# Changing an antibody Fv against a TRASH domain protein

The target is a TRASH domain-containing protein from the PVC group of bacteria.

Target sequence (residues written without a prefix): MKILQLTAFLALSGSLLFTSSCGEAVSAKPYPLDTCLVSGEKLGEMGAPVVINHEGQEIKFCCKSCLPDFKEDPAKYLKKLTEKKD

Starting Fv (heavy chain H:, light chain L:, each numbered sequentially): VH: QVQLQQPGTDLVKPGASVKLSCKASGYTSKFVQIHWVKQRPGQGLEWIGNIALDKGYANQNEKFKNKATLTVDKSSSTAYMHLSSLTSEDSAVYYCAILGQISDYWGQGTTLTVSS VL: DIVMTQSQKFMSTSVGDRVSVTCKASQNVGNYLAWYQQKPGQSPKALIYSATKRHSGVPDRFTGSGSGTDFTLTISDVQSEDLTEYFCEQSYSEPWTFGGGTKLEIK

Predicted starting complex, target first:
């Protein structure tokens, strides 16, 4: 009879609120070159390329030694991506 | 021709430090990395790390973090490896090398002997 | 660290034979795998890069194959100067690591 009512409802199903889709990270835009963004050397020549995500853009370098140069002035190197037209 | 010049031998006492040199010449790329490799008698090769000749940025095997320090003198195209607190475990041949897909150049190696 | 295993420390062969040296990586290293030759008292000499590509000046009898975790260096028509030691090396992840080596000996 009444006992069923014990529960109000709630929300805590808030679970719903958190379902932000499971944390789906947006994947970065693919790196369009076969050369290091800093040095211009062919990727893979110095071991596996170093890969980072910079503001939604995948970036590749020939080695870890290029990271400091990129981080010091990203805009200097990112221009190479906008000059590429394909 | 690319050449990497290393002293042939060095003899040091336990507890001391040593600075091994590798002078590079004949290379044309400005993005040259010098690798250091250890070979003990009867054992395989161990990668110690590398350093960019241009700006001295180094990447190093964590195993050697407290043993080896890599530096460069850009004006003389010379890479250095400083080994500290030497023990008999440090007796080995130490090679410097430029390693790449097309480039494979090795120094003759420095035989370091830490005598007890 | 990625462990590179060369399960045969010694292999016996004869001049003119075909021999295969194997190397197994503890993790997938793609094609970032090199083969080196080292003669007694000398520096290593690179034979193969990118798992399958010969370095300049390396004779055609040296062939690299494999990818991922299982790699092979094959020497066809073995010559007397080939009876020495061979190492694999991965450059996929730091620290770069070498196999323990395989010595080819006269049968």
């Amino acid at each position: 009879m009444k006992i069923l009512q014990l529960t109000a409802f709630l929300a805590l199903s808030g679970s719903l609120l958190f379902t932000s889709s499971c944390g789906e990270a947006v994947s970065a835009k693919p790196y369009p070159l076969d050369t290091c963004l800093v040095s211009g050397e062919k990727l893979g020549e110095m071991g596996a390329p170093v890969v980072i995500n910079h503001e939604g853009q995948e970036i590749k370098f020939c080695c870890k030694s290029c990271l400091p140069d990129f981080k010091e002035d990203p805009a200097k190197y990112l221009k190479k991506l906008t000059e590429k037209k394909d | 021709q690319v050449q990497l010049q290393q002293p042939g031998t060095d003899l040091v006492k336990p507890g001391a430090s040593v600075k091994l040199s590798c002078k590079a010449s004949g290379y044309t790329s400005k993005f040259v990395q010098i690798h250091w490799v250890k070979q003990r008698p009867g054992q395989g090769l161990e990668w110690i790390g590398n350093i960019a000749l241009d700006k001295g940025y180094a990447n190093q095997n964590e195993k050697f973090k407290n043993k080896a320090t890599l530096t460069v003198d850009k004006s003389s195209s010379t890479a250095y490896m400083h080994l500290s607190s030497l023990t008999s475990e440090d007796s080995a041949v130490y090679y410097c090398a430029i390693l790449g897909q097309i480039s494979d150049y090795w120094g003759q190696g420095t035989t370091l002997t830490v005598s007890s | 660290d990625i462990v590179m295993t060369q399960s045969q420390k010694f292999m016996s062969t004869s001049v003119g034979d075909r021999v295969s040296v194997t190397c197994k990586a503890s993790q997938n290293v793609g094609n970032y795998l090199a083969w080196y030759q080292q003669k007694p008292g000398q520096s290593p000499k690179a034979l193969i890069y990118s798992a399958t590509k010969r370095h300049s000046g390396v004779p055609d009898r040296f062939t690299g194959s494999g990818s991922g975790t299982d790699f092979t260096l094959t020497i066809s028509d073995v010559q007397s100067e080939d009876l020495t030691e061979y190492f694999c090396e991965q450059s996929y992840s730091e620290p770069w690591t070498f196999g323990g080596g395989t010595k080819l000996e006269i049968k």

All structures and binding changes here are computed predictions, not experimental observations.

## Step 1: H:Q33F/L:S91N

Q: H:Q33 rests on C63 and hydrogen-bonds to S65, while L:S91 bonds to A48, backbone to backbone. Does H:Q33F/L:S91N do anything to predicted binding?

A: Yes, it weakens it, so the starting design remains the current lead. The model cannot place the variant reliably, and either change could be responsible.

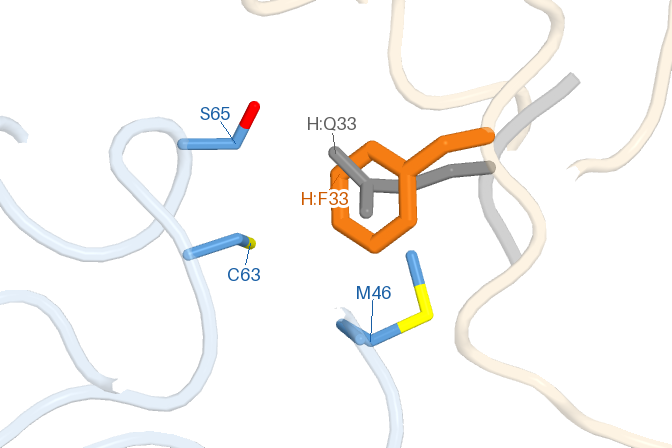
H:Q33F near M46, C63 and S65, with the old side chain gray, the new one orange and target residues blue. Here and below, any dashes link polar atoms that lie close in one sampled model; the text counts only contacts that most of the models share.

## Step 2: L:E94D

Q: L:E94 lies against K64 and forms a salt bridge with it. Quick check on L:E94D: predicted gain, loss or wash?

A: A wash, and it is not kept. The shorter aspartate loses the packing but holds the salt bridge, suggesting that charge matters more than length.

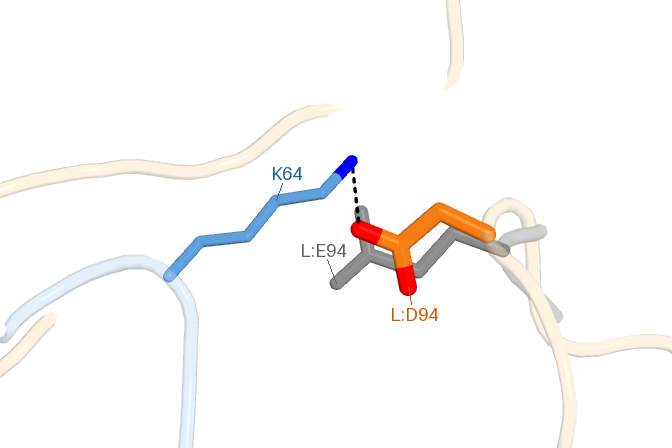
L:E94D beside K64.

## Step 3: H:Q101H

Q: H:Q101, in CDR-H3, touches G44 and E45 and pairs its backbone with that of E45. For predicted binding, is H:Q101H an upgrade or a downgrade?

A: Neither, so glutamine stays. Histidine only grazes E41, E45 and M46, but L:Y32 picks up G44, which may compensate.

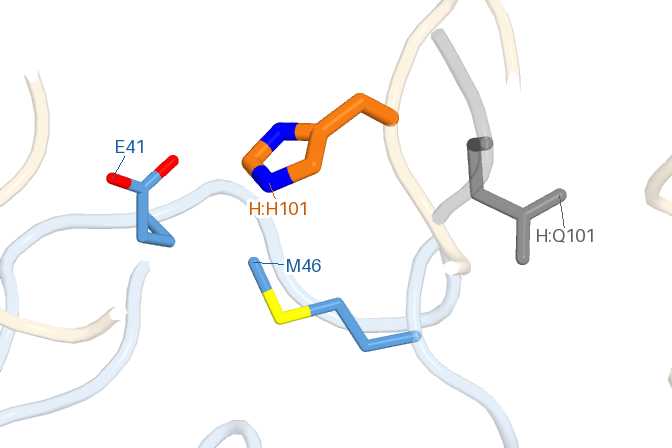
H:Q101H near E41 and M46, with the old binder overlaid on the new pose.

## Step 4: H:Q33E/H:A52F

Q: H:Q33 meets C63 and S65, and H:A52 just brushes S65. Does H:Q33E/H:A52F shift predicted binding?

A: Yes, it weakens it greatly, and both changes are dropped. No dependable pose emerges. Burying a charge or crowding S65 with a ring could each be costly.

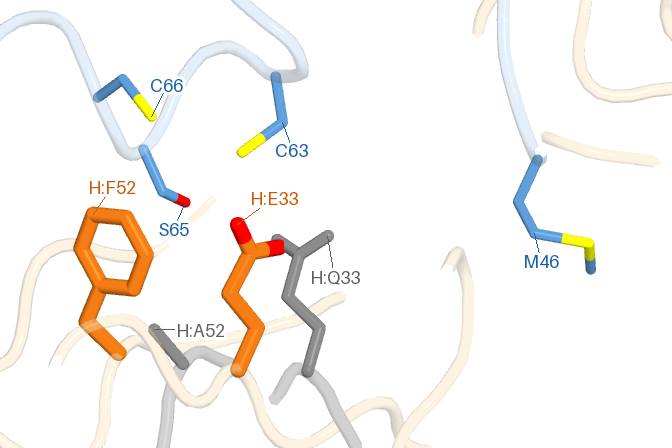
H:Q33E/H:A52F near M46, C63, S65 and C66.

## Step 5: H:F31V

Q: H:F31, in CDR-H1, leans on S39. Is H:F31V a predicted gain, loss or wash?

A: A gain, and this variant becomes the current lead. Valine sits against E41 and M46 instead. Its compact, nonpolar side chain may let the loop settle closer to the methionine.

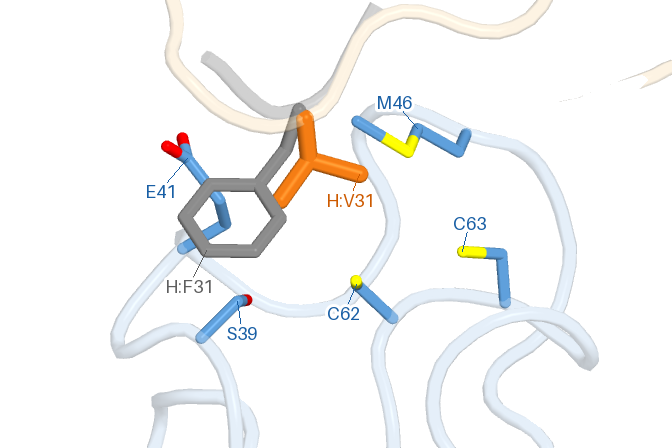
H:F31V near S39, E41, M46, C62 and C63, with the old binder overlaid on the new pose.

## Step 6: H:D104N

Q: H:D104, in CDR-H3, has no lasting contact with the target. Is H:D104N an upgrade or a downgrade in modelled binding?

A: An upgrade, and it joins the current lead. Contacts do not explain this: asparagine makes no steady ones either, H:K55 stops packing on D69, and H:Q101 loses a hydrogen bond to the G44 backbone. Removing a negative charge may ease the approach to the acidic E41 and E45.

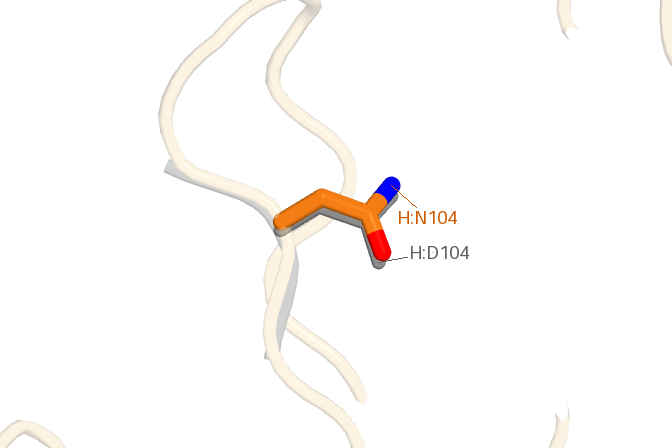
H:D104N, with no target residue close enough to draw.

## Step 7: H:Q101Y

Q: H:Q101 now lies on E45 and makes two hydrogen bonds to it through its backbone. Does H:Q101Y affect predicted binding?

A: Yes, it weakens it, and glutamine stays. Tyrosine covers G44 and E45 but keeps only the backbone-to-backbone bond. The missing bond may matter, although histidine gave up contacts in step 3 without penalty.

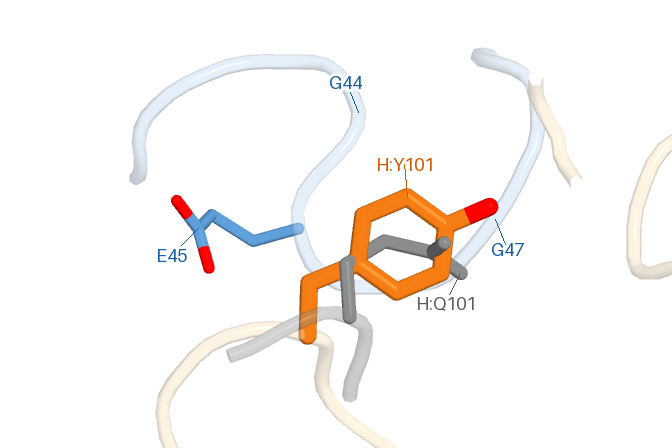
H:Q101Y near G44, E45 and G47.

## Step 8: H:A52P

Q: H:A52, in CDR-H2, scarcely reaches S65. Gain, loss or wash for H:A52P in the predictions?

A: A wash, so alanine remains. Proline presses on S65, H:Y57 adds a backbone hydrogen bond to that serine, H:Q33 reaches M46, and H:K55 packs on D69 again. These extra contacts bring no clear benefit.

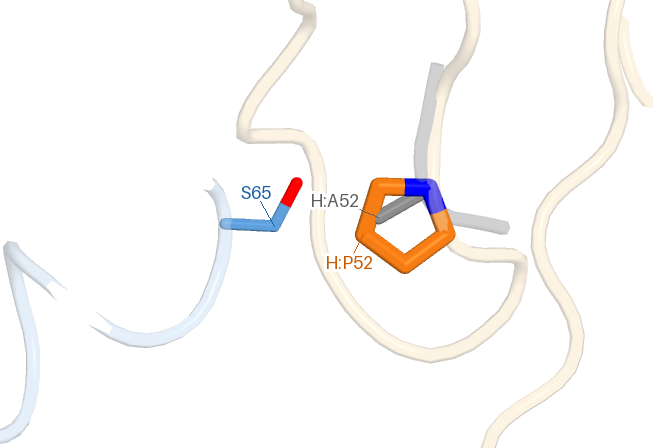
H:A52P beside S65.

## Step 9: H:V31F/H:S103D

Q: H:V31 touches E41 and M46, and the H:S103 backbone bonds to E45. Is H:V31F/H:S103D a predicted upgrade or downgrade?

A: A sideways move, and neither change is kept. Phenylalanine spreads over S39, E41, M46, C62, C63, S65 and C66, while H:N59 gains a hydrogen bond to S65. Aspartate keeps the backbone bond but puts a like charge beside E45, which may cancel any benefit.

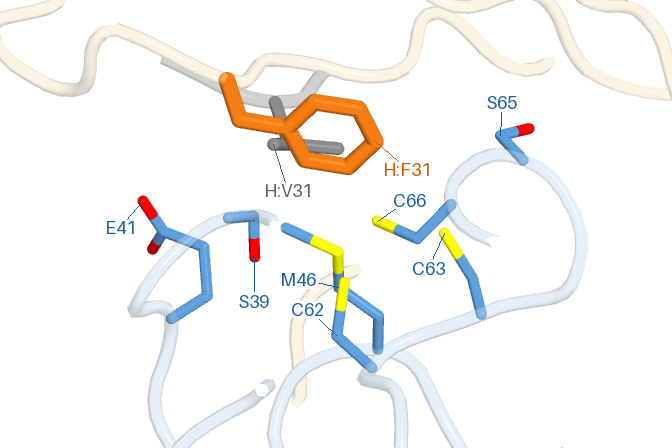
H:V31F near S39, E41, M46, C62, C63, S65 and C66.

## Step 10: H:Q33L/H:S103R

Q: H:Q33 contacts C63 and hydrogen-bonds to S65, while H:S103 holds E45 through its backbone. Does H:Q33L/H:S103R do anything to predicted binding?

A: Yes, it strengthens it, and both changes enter the current lead. Leucine gives up the S65 bond and nestles against M46 and C63, whose sulfur-containing side chains suit a nonpolar partner. Arginine keeps the E45 bond and adds a salt bridge to E41, which the H:V31 backbone now bonds to as well. Both changes plausibly help, but their shares cannot be separated.

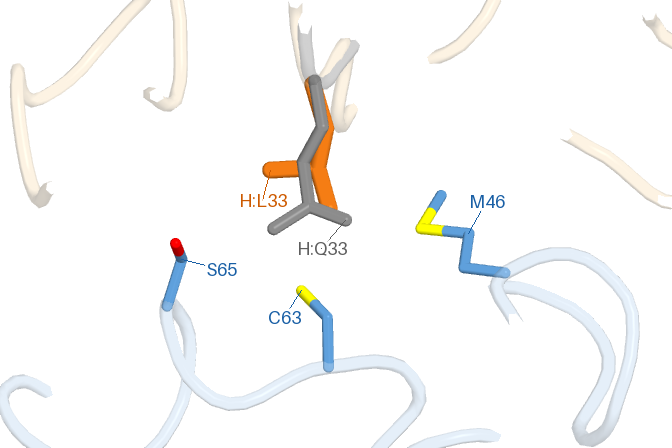
H:Q33L near M46, C63 and S65.

## Step 11: L:E94D

Q: L:E94 still lies along K64 and pairs with its charge. On this lead, is L:E94D a predicted gain, loss or wash?

A: A wash again, so glutamate stays. The salt bridge survives without the packing, and L:Y32 gains contact with P49. K64 seems to accept either acid.

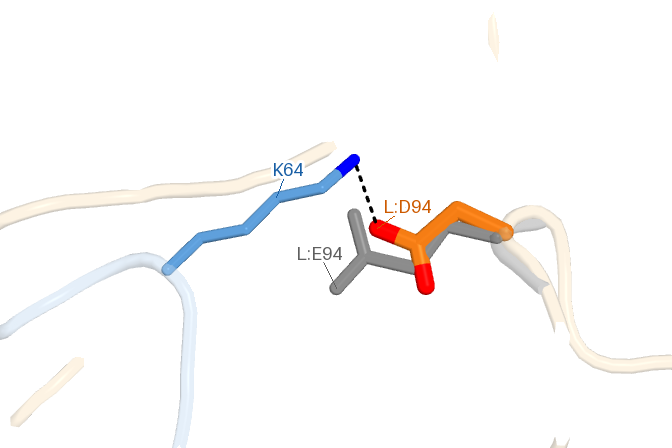
L:E94D beside K64.

## Step 12: H:L99F

Q: H:L99, at the base of CDR-H3, only skims E45. For predicted binding, is H:L99F an upgrade or a downgrade?

A: A downgrade, and it is discarded. Phenylalanine merely grazes E45 and M46, so contacts offer little explanation. The ring may disturb the loop's shape.

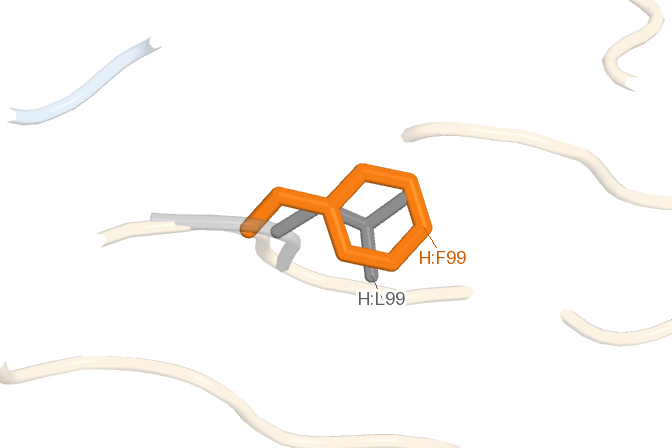
H:L99F, with no target residue close enough to draw.

## Step 13: H:A52D

Q: H:A52 makes only slight contact with S65. Does H:A52D move predicted binding at all?

A: Not really, and alanine stays. Aspartate touches and hydrogen-bonds to S65, and H:K30 packs on E41, but H:Y57 loses its bond to D69. This looks like an even trade.

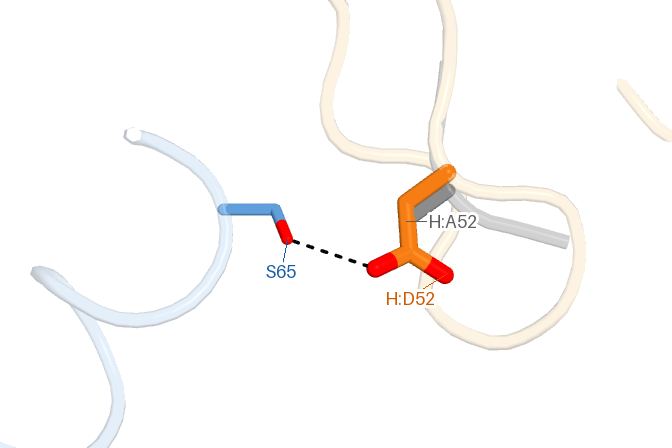
H:A52D beside S65.

## Step 14: H:Y57N/H:G100S

Q: H:Y57 lies across S65 and P68 and hydrogen-bonds to D69, while H:G100 brushes E45. Is H:Y57N/H:G100S a predicted gain, loss or wash?

A: A loss, so the current lead stands. Asparagine touches S65 and bonds to its backbone but misses P68 and D69. Serine presses on E45, while H:Q101 and H:R103 each lose a backbone hydrogen bond to that glutamate. Either the missing ring or a crowded loop could be the cause.

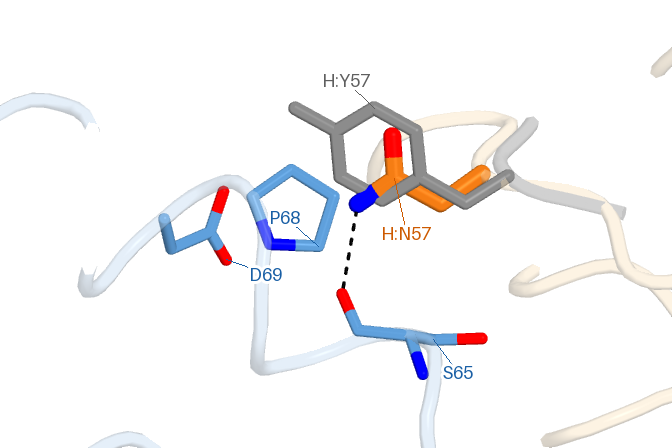
H:Y57N near S65, P68 and D69.

## Step 15: H:K30T/H:V31F

Q: H:K30 rests on S39, H:V31 rests on E41 and M46, and both backbones bond to E41. Is H:K30T/H:V31F an upgrade or a downgrade in modelled binding?

A: Neither, and it is not adopted. Threonine has no steady contact, and both backbone bonds disappear. Phenylalanine covers S39, E41, M46, C62, C63 and C66, while H:S29 bonds to E41, H:N59 bonds to S65 and L:Y32 reaches P49. Gains and losses seem to balance.

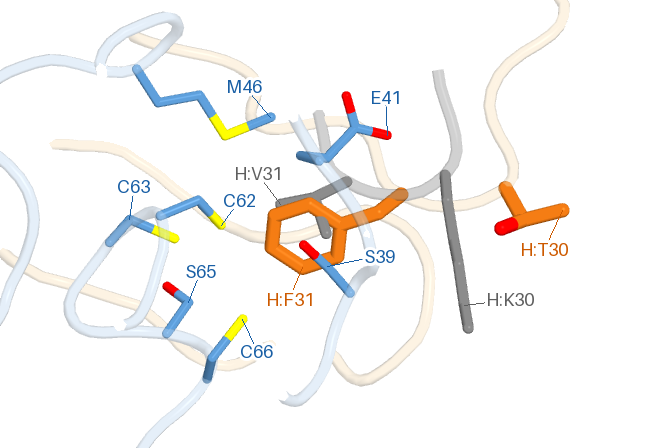
H:K30T/H:V31F near S39, E41, M46, C62, C63, S65 and C66.

## The final design

The best design is the lead from step 10, carrying H:F31V/H:Q33L/H:S103R/H:D104N. It is predicted to bind far better than the starting Fv, with a confidently modelled interface.

Final sequence: VH: QVQLQQPGTDLVKPGASVKLSCKASGYTSKVVLIHWVKQRPGQGLEWIGNIALDKGYANQNEKFKNKATLTVDKSSSTAYMHLSSLTSEDSAVYYCAILGQIRNYWGQGTTLTVSS VL: DIVMTQSQKFMSTSVGDRVSVTCKASQNVGNYLAWYQQKPGQSPKALIYSATKRHSGVPDRFTGSGSGTDFTLTISDVQSEDLTEYFCEQSYSEPWTFGGGTKLEIK

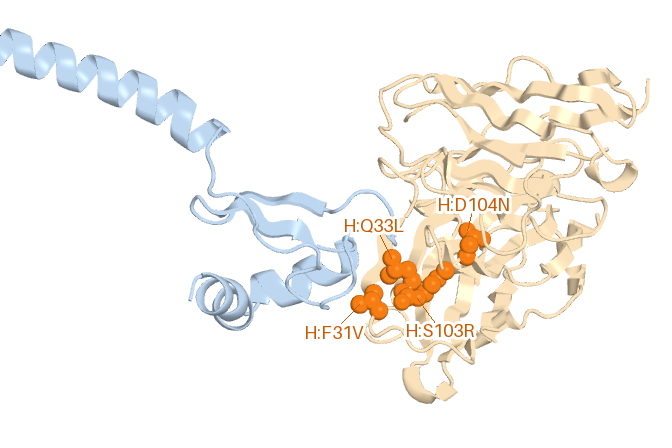
The final complex, with the target pale blue, the binder pale orange and side chains that differ from the start as orange spheres.

## What this target wants from a binder

Around M46 and C63, the predictions favor medium-sized nonpolar side chains, H:V31 and H:L33, with L:W96 also covering M46. Phenylalanine at H:31 can touch more residues, but neither pair that restores it comes out ahead.

Facing E41 and E45, they favor a less negative CDR-H3, with neutral H:N104 and positive H:R103, though the arginine is tested only alongside H:L33. The backbones of H:Q101, H:I102 and H:R103 hold E45, and those of H:K30 and H:V31 hold E41.

On the helical part of the site, the favored design offers K64 an acid of either length at L:94, D69 a positive charge at H:K55, and S65 and P68 the ring of H:Y57. At G47 and A48, it uses the rings of L:Y32 and L:Y92 and a backbone bond from L:S91.

The predictions disfavor phenylalanine at H:99 and tyrosine at H:101. They also disfavor H:Q33F/L:S91N, H:Y57N/H:G100S and especially H:Q33E/H:A52F, although no single change in those pairs can be blamed.